The target was acylphosphatase from Lachnospiraceae.

Target sequence: MANRKLIRQHMKITGRVQGVGFRYRARYAASNLGVTGWVKNEWDGSVALEAQGTIDQIDQMLKLINQSPYIQITWIDRKEVEISTCDTDFHIR

Starting minibinder sequence: STEDRERRRADRDEARRFFEPYTRHLRRRLREAGSQRARDAIRAEIRIFLAVLRMADAEEARDEAAAA

The predicted pose of the binder on its target:
Amino acid sequence: MANRKLIRQHMKITGRVQGVGFRYRARYAASNLGVTGWVKNEWDGSVALEAQGTIDQIDQMLKLINQSPYIQITWIDRKEVEISTCDTDFHIR
Amino acid sequence: STEDRERRRADRDEARRFFEPYTRHLRRRLREAGSQRARDAIRAEIRIFLAVLRMADAEEARDEAAAA
């Protein structure tokens, strides 16, 4: 049985992740996979990414982002958060 | 809202400033690549960059239609 459980994760992503098209690549990946949420550059040079979908959709989103030769992820802190019943798209903050 | 539309316009302008010159650069590199593996990797990246730009154009068209 495929895991179809909807989850939501908040991720703090560090590395060479700002100024390299991360947010726009994330929006592209989310649109293709049906992931909802948001992405934002943080003041400390990290990226905050909140994604709602199945675990397979979220992992595939991260894989598509990481395929970029310009993005270098060194660390991801991931934690589950409450699902939003009002999420309809994925947007850049 | 008007503020949301203005934010999206600024985000689209930033994306175009990043992706358009890199797409031109990648097309030059594609002509110079010597191996099939290198060419395939460059083509895949160009497709993503063009998709990002197409999404920006579509959003702009929707925003302009809504403002009319």

Nothing was measured in a lab; every structure and every effect described here was a computational prediction.

The first mutant carried F19Y in binder helix 1, where the phenylalanine had rested against target Y24. Predicted binding was improved, and this mutant became the current lead. Y19 lay against target G21 and hydrogen-bonded to its backbone. Elsewhere, binder D11 gained a salt bridge to target R23 and binder F18 reached target Y70, while binder E14 lost its contacts with target Y24. Glycine leaves its backbone accessible, so the added hydroxyl probably helped by anchoring the ring there.

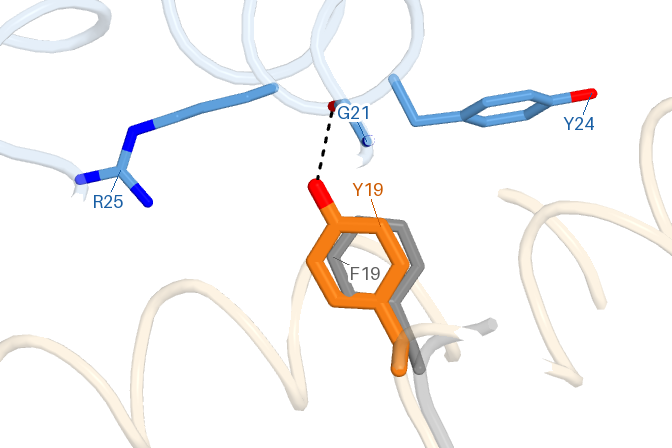
F19Y beside target G21, Y24 and R25, with the old side chain in gray, the new one in orange and target residues in blue. Dashes in these pictures mark polar contacts in a single prediction; some don't hold up in repeat predictions, and the text doesn't count them.

In binder helix 2, F49H replaced a phenylalanine that only grazed target R25. The mutant ranked better, and the edit was kept. H49 made no consistent contact with the target in this design, so the contacts did not explain the gain.

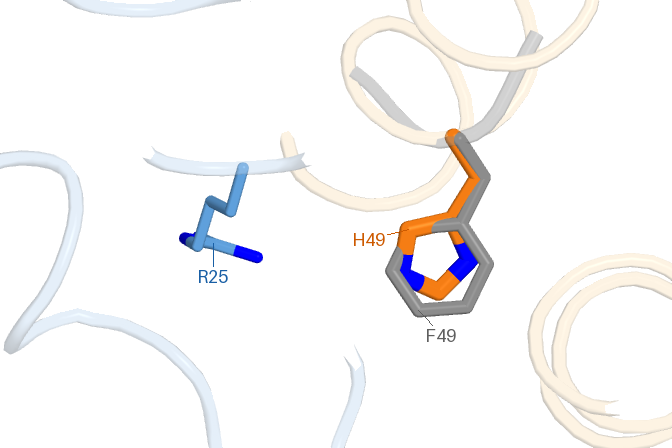
F49H shown with target R25.

F18W enlarged a binder ring that sat against target V20, G21 and Y70. The edit was computed to be unfavorable, and F18 stayed. Tryptophan kept those partners and added a hydrogen bond to the backbone of target G19, but binder R62 now lay near the like-charged target R27. The larger ring may have shifted the binder enough to outweigh the new bond.

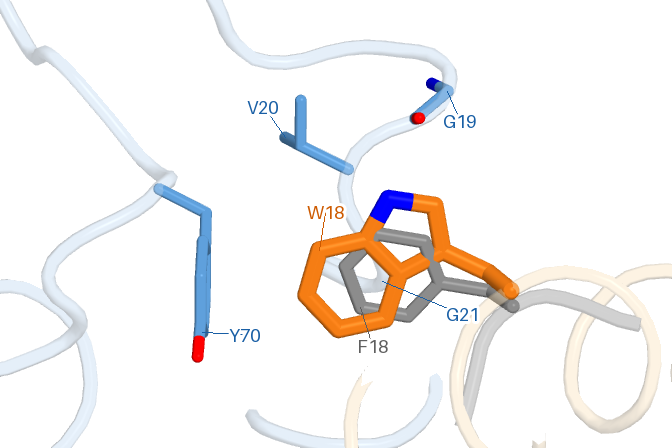
F18W among target G19, V20, G21 and Y70.

Y19T put a short side chain in place of the binder tyrosine that touched target G21 and bonded to its backbone. Predicted binding was greatly reduced, and the edit was dropped. T19 had no lasting target contact. Binder R12 and E14 found new contacts, but the links from binder D11, F18 and E45 to target Y24, G21 and R25, respectively, disappeared. A hydroxyl was apparently of little use without the reach and surface of the ring.

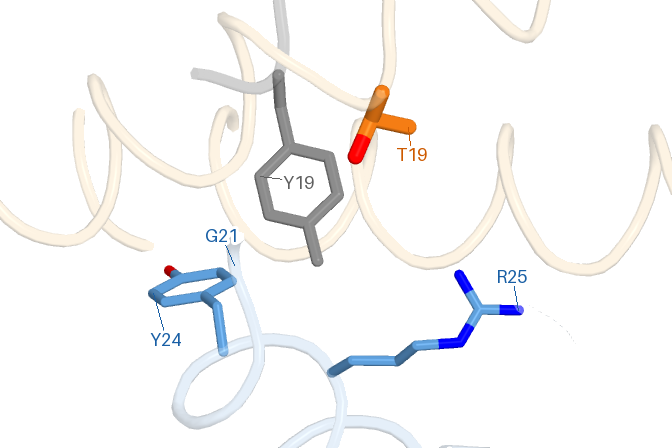
Y19T shown with target G21, Y24 and R25.

A15L added bulk where the binder's alanine nestled against target Y24. This mutant ranked far worse than the current lead and was set aside. Leucine still touched Y24, and binder E14 met target G19, but the hydrogen bonds from binder Y19 to target G21 and from the binder D11 backbone to target Y24 were lost. The site probably had room for only a small side chain.

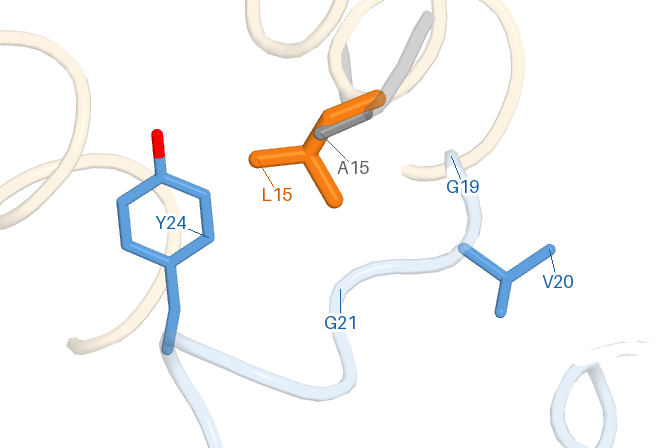
A15L near target G19, V20, G21 and Y24, with the old binder laid onto the new pose.

Farther along binder helix 1, Y22S removed a ring that leaned on target P69 and Y70. The edit was predicted to boost binding and joined F19Y and F49H in the current lead. S22 sat against target Y70, with a hydrogen bond involving the backbone, and binder H25 also bonded to Y70. The smaller residue likely let this target loop settle against the helix. That seemed to outweigh losing the bond between the binder D11 backbone and target Y24, and bringing binder R62 near target R27.

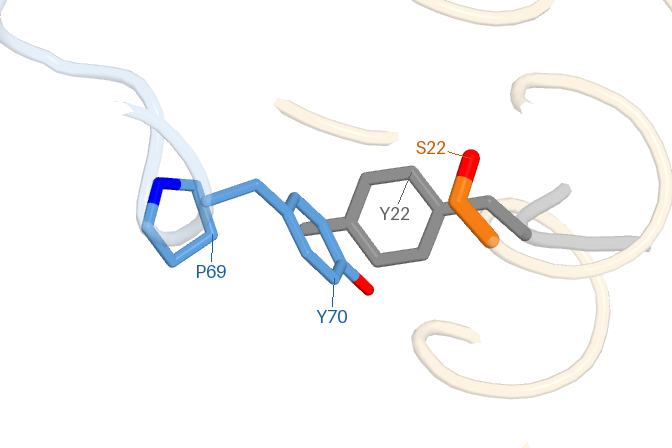
Y22S beside target P69 and Y70.

E64R reversed a charge near the end of binder helix 2, where the glutamate had no regular target partner. Predicted binding was unchanged, and E64 was retained. Arginine found no partner either, which suggested that the position lay too far from the interface for its charge to matter.

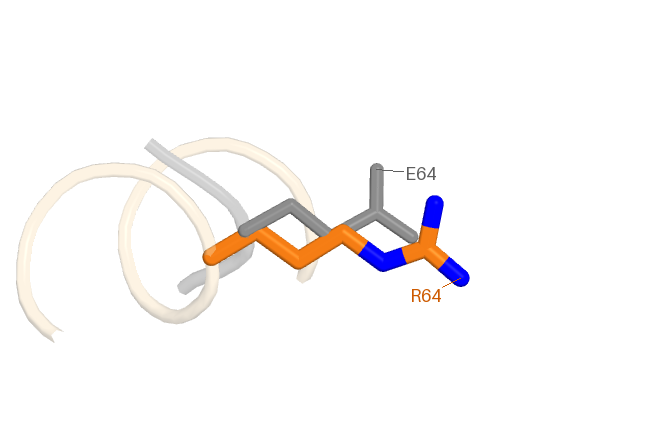
E64R, with no target residue close enough to be drawn.

D11Y replaced the binder aspartate that formed a salt bridge with target R23. The mutant ranked about level with the current lead and was not adopted. Tyrosine instead lay against target I92 and R93 and hydrogen-bonded to the R93 backbone. These contacts may have roughly compensated for the lost charge pair.

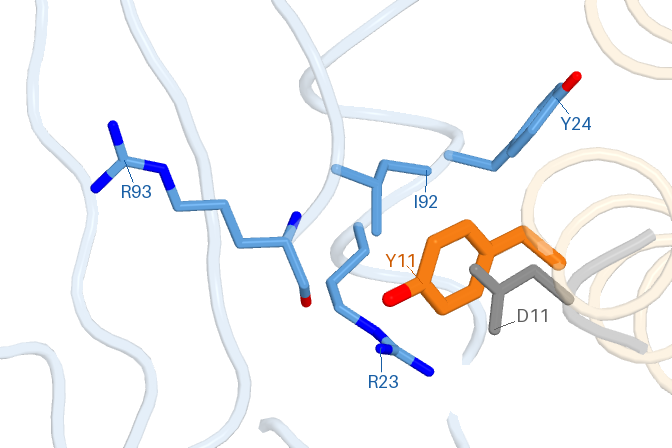
D11Y shown with target R23, Y24, I92 and R93.

Binder R12 only brushed target Y24, and R12Y placed an aromatic ring there. The edit was computed to be neutral and was left out. Y12 packed against Y24, and binder R62 was no longer close to target R27. Both changes looked helpful, so the contacts alone did not account for the flat result.

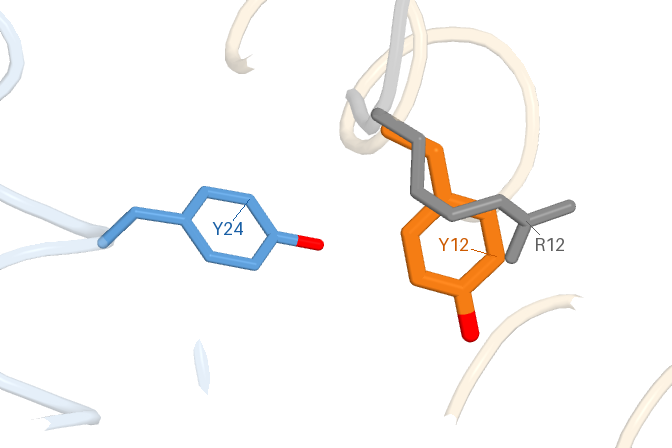
R12Y beside target Y24.

R12V exchanged the same binder arginine, at the edge of target Y24, for a short, branched side chain. Predicted binding was unchanged, and the current lead stood. Valine likewise made only glancing contact with Y24, implying that arginine's length and charge contributed little.

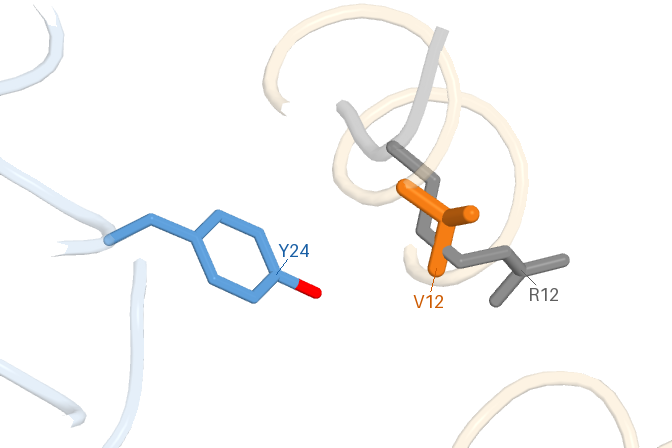
R12V beside target Y24.

S22A took the hydroxyl from the binder serine that touched target Y70 and shared a backbone hydrogen bond with it. The mutant ranked about the same, so S22 remained. Alanine still rested on Y70, although that bond and the one from binder H25 were gone. The earlier gain from Y22S therefore probably owed more to small size than to hydrogen bonding.

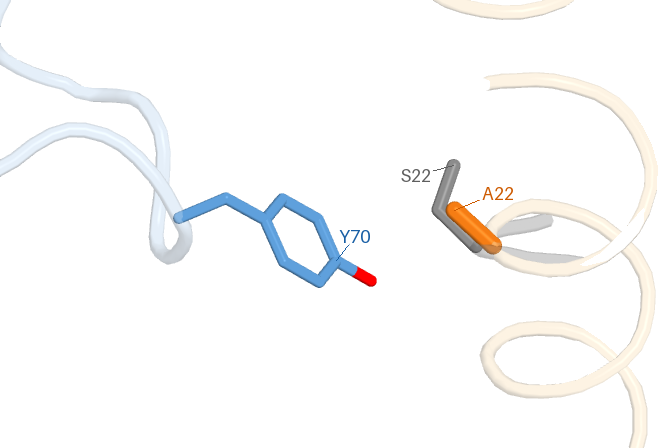
S22A shown with target Y70.

D11E lengthened the binder's acidic partner for target R23 by one methylene group. The computed effect was neutral, and the edit was not carried forward. E11 touched target I92 and gave up the salt bridge despite keeping its charge. Together with D11Y, this suggested that the bridge was dispensable or easily replaced.

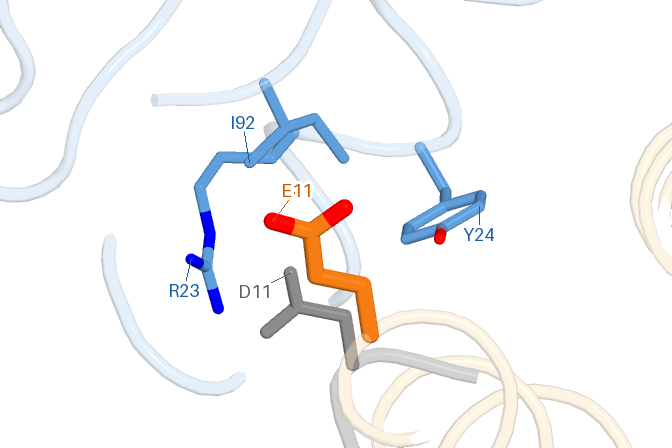
D11E near target R23, Y24 and I92.

F18Y added a hydroxyl to the binder ring seated on target V20, G21 and Y70. The edit was predicted to diminish binding sharply and was rejected. Y18 kept only V20, and target Y70 also lost its hydrogen bond with binder H25 and a contact that binder H49 made in the current lead. Since tryptophan had also ranked worse, the site seemed to suit a ring no larger or more polar than phenylalanine.

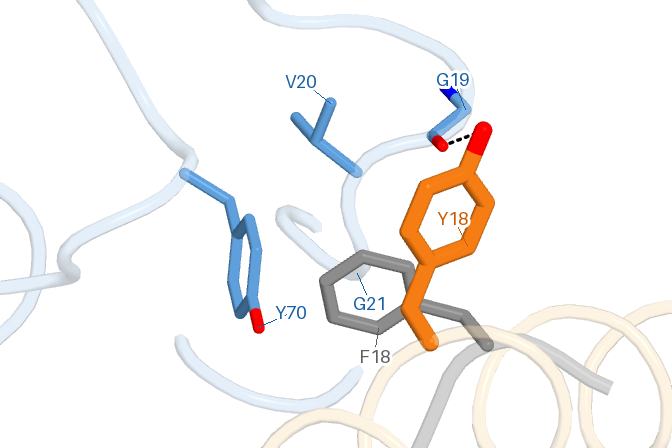
F18Y among target G19, V20, G21 and Y70.

With R12L, leucine replaced the binder arginine that skimmed target Y24. Predicted binding was unchanged, and R12 stayed. Leucine made fuller contact with Y24, as tyrosine had. Because charged, aromatic and aliphatic residues all ranked alike, position 12 was probably peripheral to the interface.

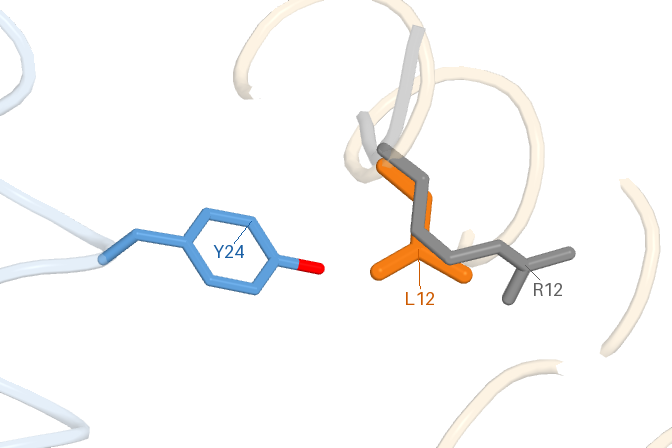
R12L beside target Y24.

A56V enlarged an alanine in binder helix 2 that had no persistent contact with the target. The edit was computed to be favorable and entered the current lead. Valine reached target Y24, likely extending the nonpolar surface that neighboring binder residues such as V52 presented to that ring.

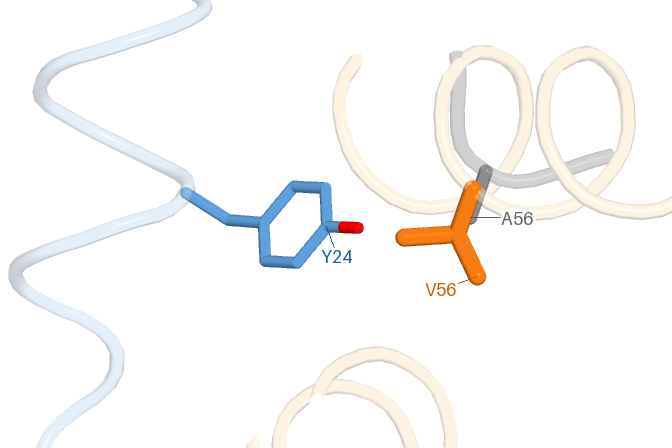
A56V shown with target Y24.

R7E reversed the charge of the binder arginine that hydrogen-bonded to the backbone of target I92. The mutant ranked neither better nor worse, and R7 was kept. E7 made no stable target contact, so the lost bond, near the start of helix 1, had presumably added little.

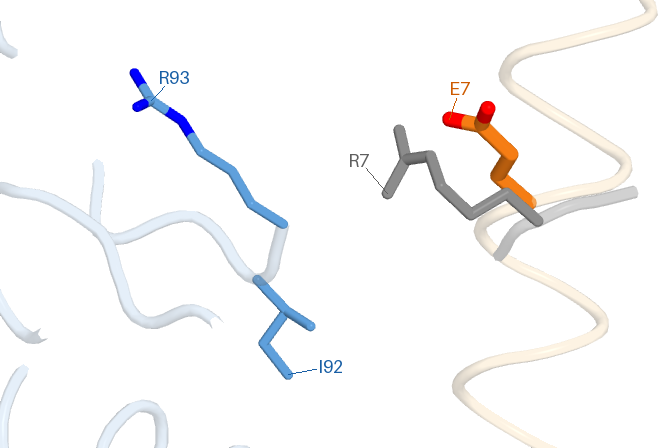
R7E near target I92 and R93.

The best design overall combined F19Y, Y22S, F49H and A56V. It ranked far better than the starting design, and its interface was predicted with confidence.

Final sequence: STEDRERRRADRDEARRFYEPSTRHLRRRLREAGSQRARDAIRAEIRIHLAVLRMVDAEEARDEAAAA

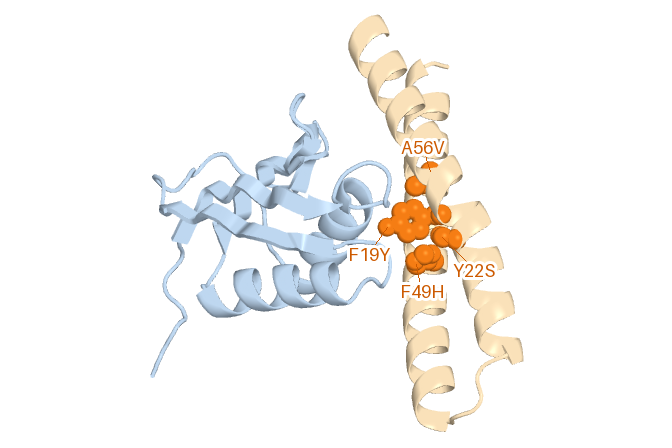
The whole final complex, with the target in pale blue, the binder in pale orange and the side chains changed by F19Y, Y22S, F49H and A56V as orange spheres.

Against this target, the predictions favored a close fit between binder helix 1 and target V20, G21 and Y24. That meant a small residue at binder position 15, phenylalanine at 18, and tyrosine at 19 to reach the G21 backbone. They also favored a small residue, serine or alanine, at binder position 22 facing target Y70, and histidine over phenylalanine at 49, for less clear reasons.

On binder helix 2, the preferred design covered target Y24 and Y28 with nonpolar side chains at 48, 51, 52, 55 and 56, where valine ranked above alanine. Binder E14, E45 and E59 paired with target R23, R25 and R27, respectively. Of these nonpolar and acidic positions only 56 was varied, so the roles of the others rested on the modelled structure alone. Binder positions 7, 11, 12 and 64 tolerated every edit tried, without gain. What the predictions disfavored was bulk at 15, a larger or more polar ring at 18, a short side chain at 19 and a large ring at 22.